The target is a lactococcin 972 family bacteriocin from Bacillota: MSCSLACPVFADWVSGGNWSYGGYHDSGNWGAFSSYFHDYRWHWSSVARASDGKSNVGYASAHYTSKSFINTSFDEFVYFNLG

The starting antibody Fv, numbered sequentially along each chain, is: VH: EVQLQQSGPELVKPGASVKMSCKASGYTFTDVEMHWVKQKPGQGLEWIGYIYPSNGYIKYNEKFKGKATLTSDKSSSTAYMELSSLASEDSAVYYCARDTYFIDMAYWGQGTLVTVSA VL: NIMMTQSPSSLAVSAGEKVTMSCKSSQSLLYDGSSNIYLAWYQQKPGQSPKLLIYWASNRESGVPDRFTGSGSGTDFTLTISSVQAEDLAVYYCHQSLSDQTFGGGTKLEIK

Predicted starting complex, target first:
Amino acid sequence: MSCSLACPVFADWVSGGNWSYGGYHDSGNWGAFSSYFHDYRWHWSSVARASDGKSNVGYASAHYTSKSFINTSFDEFVYFNLG
Amino acid sequence: EVQLQQSGPELVKPGASVKMSCKASGYTFTDVEMHWVKQKPGQGLEWIGYIYPSNGYIKYNEKFKGKATLTSDKSSSTAYMELSSLASEDSAVYYCARDTYFIDMAYWGQGTLVTVSA
Amino acid sequence: NIMMTQSPSSLAVSAGEKVTMSCKSSQSLLYDGSSNIYLAWYQQKPGQSPKLLIYWASNRESGVPDRFTGSGSGTDFTLTISSVQAEDLAVYYCHQSLSDQTFGGGTKLEIK
């Protein structure tokens, strides 16, 4: 999946888990996140900047949320994924 | 702005129960875990458990199973903890603390003081 | 459960001095394939709630002064305050979130 700057926050039920992903902006953070909660398996979620290919990947066991975040420049394209 | 407002202090007798609240504002309540933490006077922090309001899943620290009961109300963005069969060792400050979308236990309430007195 | 051991339990320093405190986990806090280490540091000033300082071992939370530095990987972690200020009087806790949350016993910092 991909998202340009100011991407809203989405919440989807995907592959048996709850996936939240999108833009996150506060005084110290300007970027995108990918968070995935799963009831019964090991899982991961990721974000990547298209501009330079840098990424962040979070892993978690069942009942824990995997978490990832990457800072972006203004109007930057990002990819979101899970597994 | 994220805020967690906890209910006021409780003075209770041994054997009773108490239910405290943690009202959340400034974020989507259902998408992240809400944790509860115990701190006895002059002591360290002890994790009680969390509730994941999106689907109601609850994970307890084994030490607190049977002592603590976690619930939430999505419509009021409020998490609750009930402590049962209170004893002197339950006298403590109890915090709620929530994740952000990517940071664990980032925001904390002001705490609820529980005093168990005969 | 993952045990978190902090040392020293307390220390006192003069303002302007460098402070280093240790946190050790009973298991690695770096999950294979993950970019991040599930270790955080909290500051608790007298009479206040804990405040997040450092997440993912080395990332400063918004508004945290740059004199606070988190470092380490695997099982051995360090919080460093490069030039201690009077307002840094607090207990400092490390915390792991890889699994069931656990906190270290704390390091109490006093200013002489």

Every structure here is computed, and every verdict on binding rests on a prediction of the interface, not a measurement.

## Variant 1

VH Y52R + VH D104F + VL S99N: a worse predicted binder. In CDR-H2, VH Arg52 stays against target Phe37 but hydrogen-bonds to target Thr65, where the tyrosine reached Asn18. In CDR-H3, VH Phe104 touches target Lys67 without the aspartate's salt bridge, while VL Asn99 makes no lasting contact. VH Ser54 and VH Tyr57 also lose hydrogen bonds, so the cost may be spread widely. The starting design remains the baseline.

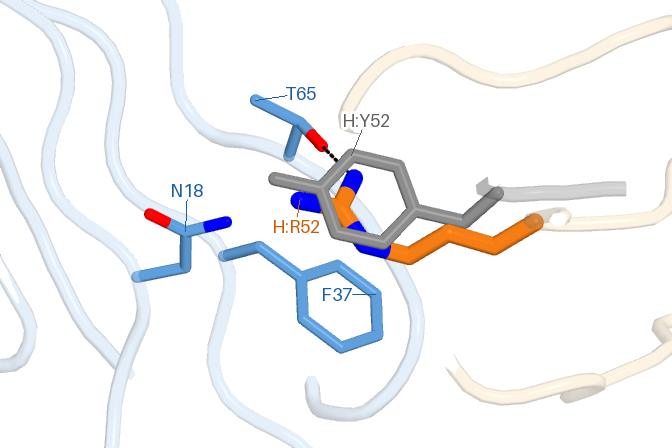
VH Y52R near target Asn18, Phe37 and Thr65, with the old side chain gray, the new one orange and target residues blue. Throughout, dashed lines are the polar contacts of just the one model drawn; the discussion ignores those that don't recur across predictions.

## Variant 2

By the model's reckoning, VH E33Y + VL Y31M + VL S34W binds far more weakly than the baseline. Originally, VH Glu33 hydrogen-bonds to target Thr65, VL Tyr31 lies against target Trp42, Tyr59 and Ala60, and VL Ser34 bonds to the target's Val57 backbone. The variant cannot be placed reliably on the target, so its contacts offer no explanation.

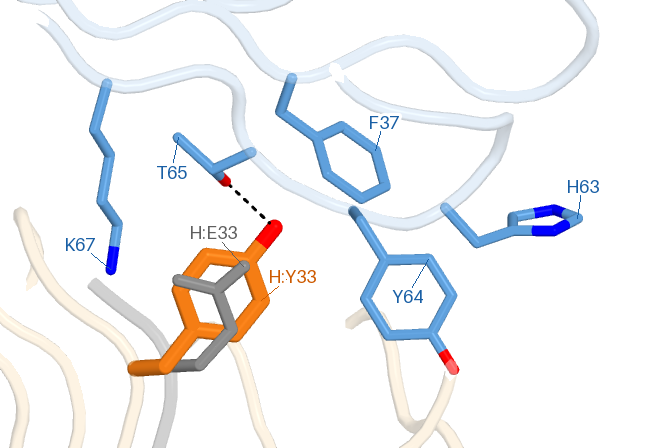
VH E33Y with target Phe37, His63, Tyr64, Thr65 and Lys67.

## Variant 3

It would seem that VH Y101H + VL S34A + VL S35K leaves predicted affinity lower. VH Tyr101 nestles among target Val9, Ser20, Tyr24 and Phe33; the smaller histidine retains only Phe33 and the backbone bond to target Ser35. In CDR-L1, both replacements give up hydrogen bonds to the target's Val57 backbone. Either loss could matter.

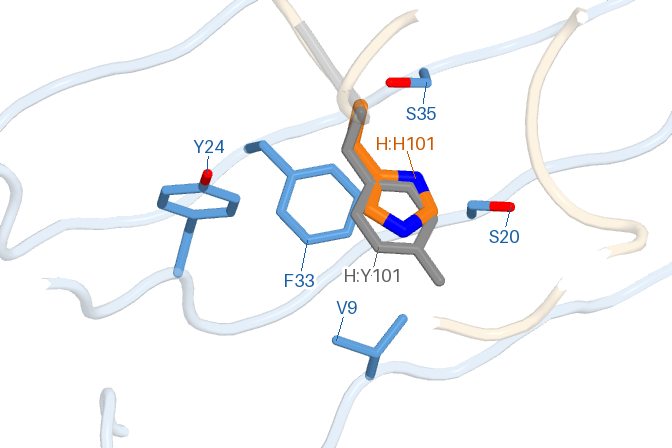
VH Y101H among target Val9, Ser20, Tyr24, Phe33 and Ser35.

## Variant 4

With VH Y52R + VL S99N + VL Q101P, the modelled association seems to improve. VH Arg52 again trades target Asn18 for Thr65, but VH Asn55 now picks up Asn18. In CDR-L3, VL Asn99 settles against target Tyr64, which the serine only grazed, and VL Pro101 stays peripheral. Unlike variant 1, this design has the proline and keeps VH Asp104, and either could explain the difference. It becomes the baseline.

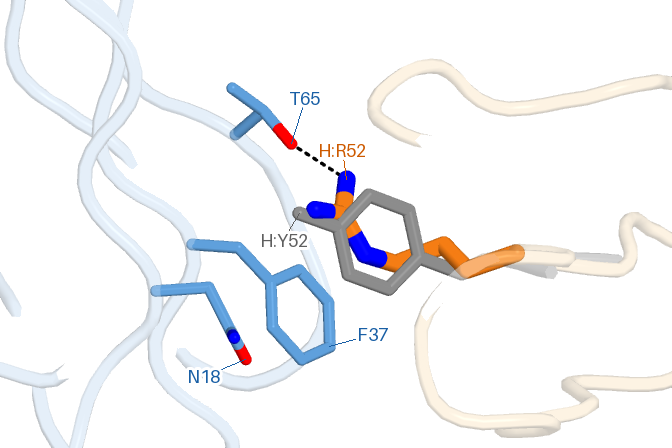
VH Y52R beside target Asn18, Phe37 and Thr65.

## Variant 5

Relative to the baseline, VH D104F makes the predicted interaction neither appreciably stronger nor weaker. The salt bridge to target Lys67 goes, but the ring rests against the lysine and the VH Thr100 backbone gains a hydrogen bond to it. These may offset the lost charge pair. The edit is not kept.

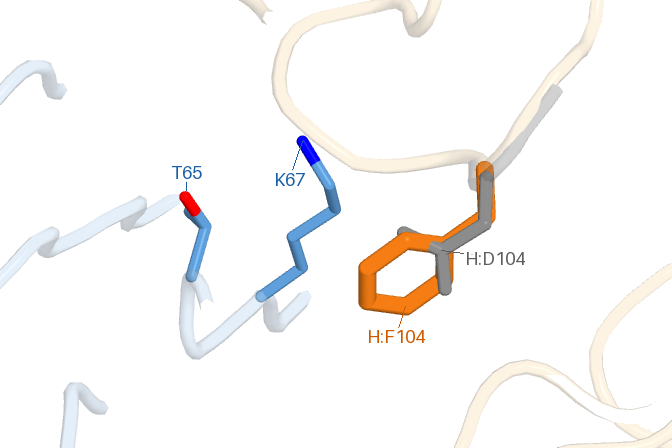
VH D104F with target Thr65 and Lys67.

## Variant 6

On the matter of VH E33Y + VH D104E + VL L98A, predicted binding suffers badly. VH Tyr33 loses the hydrogen bond to target Thr65. VH Glu104 keeps its charge but hardly reaches target Lys67, so charge alone does not secure a salt bridge. VL Ala98 surrenders the leucine's contact with target Trp42 and backbone bond to Ser61.

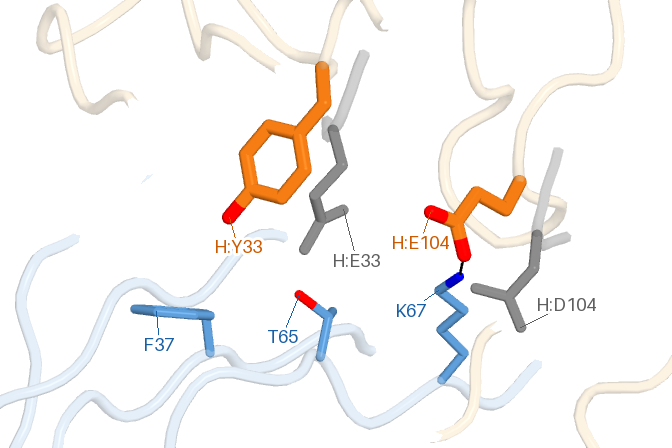
VH E33Y + VH D104E near target Phe37, Thr65 and Lys67.

## Variant 7

VL N99Y: essentially no change in predicted binding. Tyrosine sits against target Tyr64 as asparagine does, and gains at VL Tyr31 accompany a lost bond at VL Asn36. The position appears to tolerate a ring without rewarding it, and the baseline keeps asparagine.

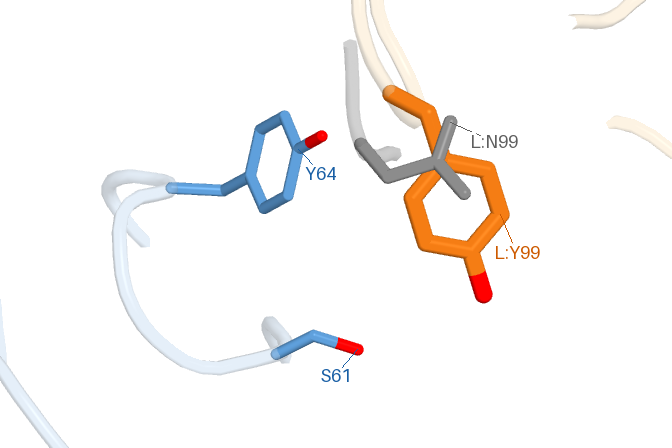
VL N99Y beside target Ser61 and Tyr64.

## Variant 8

The model rates VH I103W a far weaker binder than the baseline. Both side chains merely brush target Lys67. VL Trp56 loses its contact with that lysine, although hydrogen bonds appear elsewhere. The bulky indole may disturb neighbouring loops, but the contacts do not explain so large a drop.

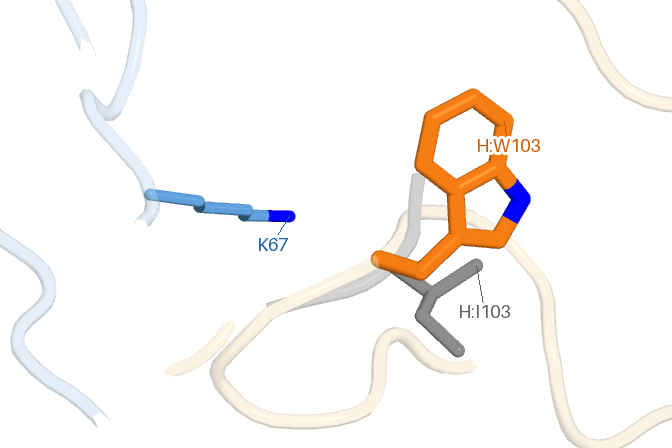
VH I103W near target Lys67.

## Variant 9

VH D31W + VL Y38S + VL S62E appears to lower predicted affinity. VH Trp31 spreads over target Ala11, Asp12, Trp13 and Asn18, where aspartate contributed little. However, VL Ser38 loses the tyrosine's bonds to the target backbone at Tyr59 and Lys67. VL Glu62 abandons the target's Gly28 backbone and approaches Asp26, where like charges probably repel. Added surface does not guarantee a net gain.

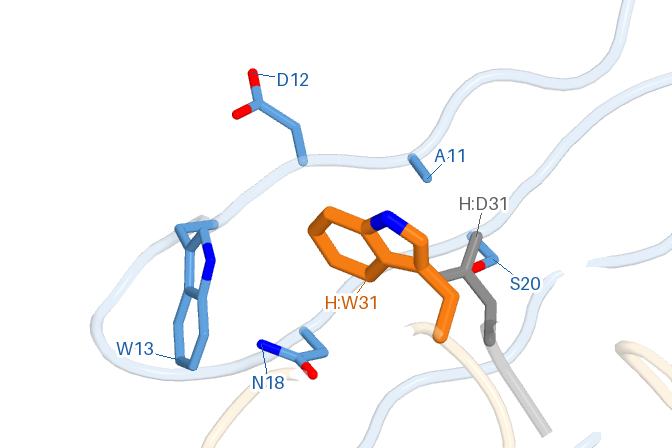
VH D31W with target Ala11, Asp12, Trp13, Asn18 and Ser20.

## Variant 10

With VH Y50F + VH R52K + VH Y101E, the modelled association seems to deteriorate. Lacking a hydroxyl, VH Phe50 cannot bond to the target's His63 backbone. VH Lys52 keeps target Phe37 but misses Thr65. VH Glu101 lets go of target Val9 and Ser20 and puts a charge beside Tyr24 and Phe33. Even the conservative edits remove a specific interaction, though their separate costs are unknown.

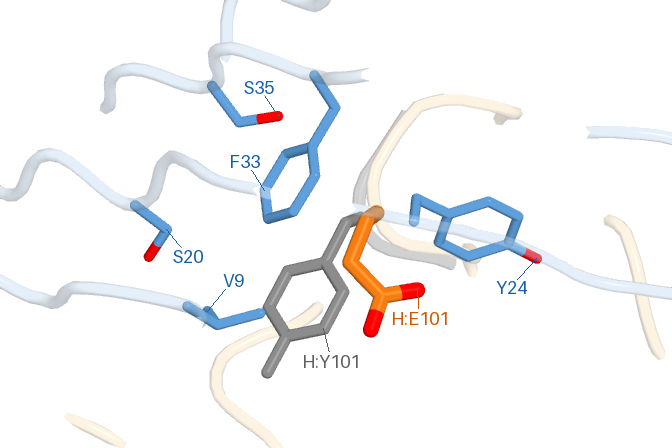
VH Y101E among target Val9, Ser20, Tyr24, Phe33 and Ser35.

## Variant 11

Compared with the baseline, VL L30Q strengthens the predicted interaction. Neither side chain makes sustained contact with the target, so the effect is presumably indirect. Further along CDR-L1, VL Ser34 regains its bond to the target's Val57 backbone, and VL Tyr55 gains one to target Asn29. Glutamine may favor a better-fitting loop shape. This is the new baseline.

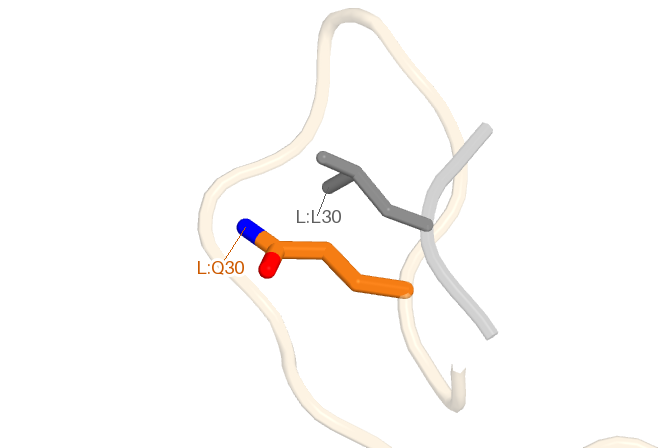
VL L30Q, with no target residue close enough to draw.

## Variant 12

As for VH D104F on this baseline, predicted binding suffers. The exchange at target Lys67 resembles that in variant 5, but now VL Ser34 loses its bond to target Val57, VH Asn55 releases Asn18 and VH Lys59 leaves His63. An edit that is neutral in one background can be costly in another.

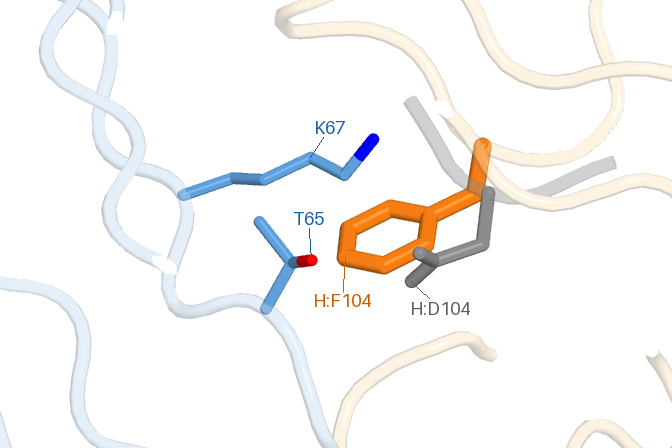
VH D104F beside target Thr65 and Lys67.

## Variant 13

VH Y107G + VL S34Y + VL S62I: a worse predicted binder. VH Tyr107 only skims target Tyr24, so glycine removes little direct contact. VL Tyr34 loses the serine's bond to target Val57, and VL Ile62 touches target Gly28 but cannot replace the hydrogen bonds to it and Ser27. Small hydroxyl side chains plausibly suit both VL sites better.

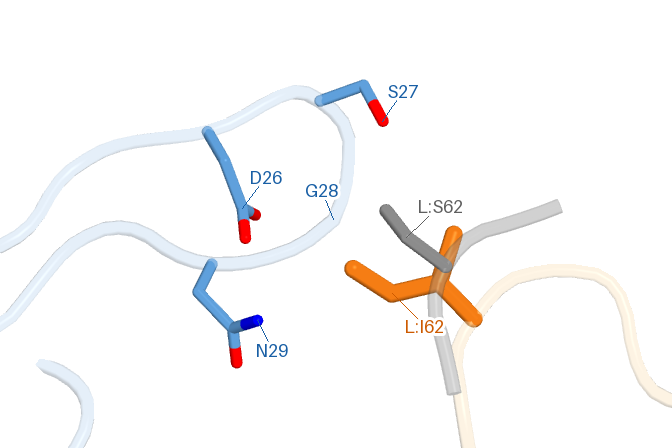
VL S62I with target Asp26, Ser27, Gly28 and Asn29.

## Variant 14

In the model's estimate, VH E33P + VH Y101E + VL N99Y binds far more weakly than the baseline. VH Pro33 cannot bond to target Thr65, and VH Glu101 again leaves target Val9 and Ser20. VL Tyr99 stays against target Tyr64 and was neutral alone, so suspicion falls on the VH edits.

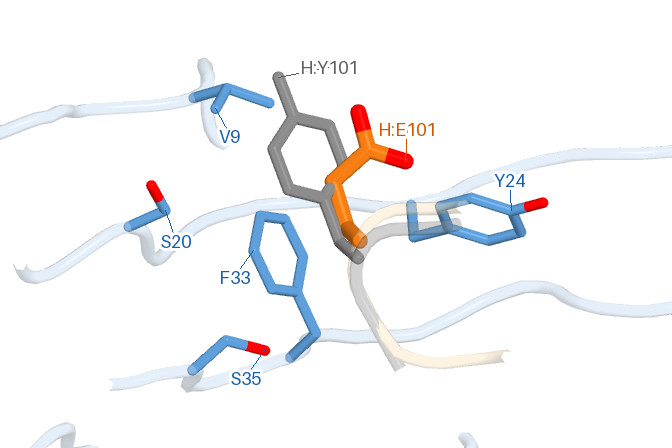
VH Y101E near target Val9, Ser20, Tyr24, Phe33 and Ser35.

## Variant 15

It would seem that the reversion VH R52Y leaves computed affinity lower. Tyrosine keeps target Phe37 but bonds to Asn18 instead of Thr65, and VH Asn55 loses its hold on Asn18. This isolated edit supports arginine here, perhaps because its long side chain can lie along a ring and still reach Thr65.

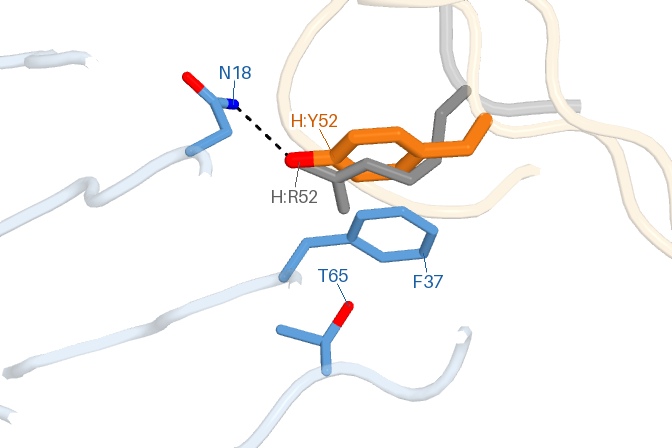
VH R52Y with target Asn18, Phe37 and Thr65.

## Variant 16

With VH N55G + VH D104F + VL Y38N, the modelled association seems to improve. VH Gly55 gives up target Asn18, but VH Arg52 now bonds to both Asn18 and Thr65, and VH Tyr57 shifts from target His63 toward Trp13. Glycine may allow CDR-H2 to resettle. VH Phe104 makes its familiar exchange at target Lys67, and VL Asn38 loses the bond to the target's Tyr59 backbone. No edit can take sole credit, and all are kept.

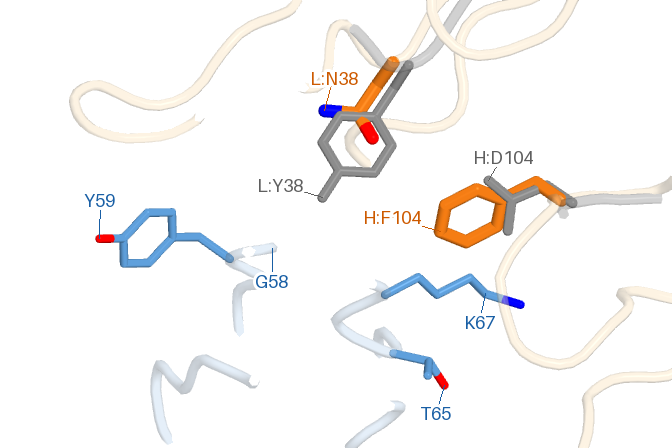
VH D104F + VL Y38N with target Gly58, Tyr59, Thr65 and Lys67.

## The final design

Variant 16 is the best overall, predicted to bind far better than the start, with a confidently modelled interface. It carries VH Y52R + VH N55G + VH D104F + VL L30Q + VL Y38N + VL S99N + VL Q101P.

Its sequence is: VH: EVQLQQSGPELVKPGASVKMSCKASGYTFTDVEMHWVKQKPGQGLEWIGYIRPSGGYIKYNEKFKGKATLTSDKSSSTAYMELSSLASEDSAVYYCARDTYFIFMAYWGQGTLVTVSA VL: NIMMTQSPSSLAVSAGEKVTMSCKSSQSLQYDGSSNINLAWYQQKPGQSPKLLIYWASNRESGVPDRFTGSGSGTDFTLTISSVQAEDLAVYYCHQSLNDPTFGGGTKLEIK

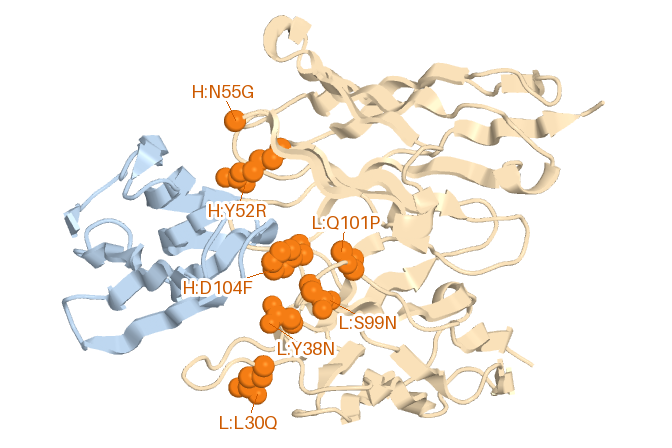
The final complex, with the target pale blue, the binder pale orange and side chains that differ from the start as orange spheres.

## What this target wants

The predictions favor polar partners along the target strand from His63 to Lys67. VH Tyr50 bonds to the His63 backbone, VH Lys59 and VL Asp100 to Tyr64, and VH Glu33 and VH Arg52 to Thr65. VH Asp99 supplies the salt bridge to Lys67, while phenylalanine at VH 104 helps, if at all, only in the right company.

Aromatic side chains cover the less polar patches: VH Tyr101 and VH Phe102 around target Phe33, VH Tyr57 at Trp13 and Phe37, VL Tyr31 at Tyr59, and VL Trp56 at Phe69. Small hydrogen-bonding residues, VL Ser34, VL Asn36 and VL Ser62, suit the exposed target backbone at Val57 and Gly28. Just outside the interface, glutamine is favored over leucine at VL 30.

The predictions argue against tryptophan at VH 103 and a return to tyrosine at VH 52. From combined edits only, they also discourage an acid near target Asp26 and replacing VH Tyr101, VL Ser34 or especially VH Glu33, whose every replacement accompanies a large predicted loss.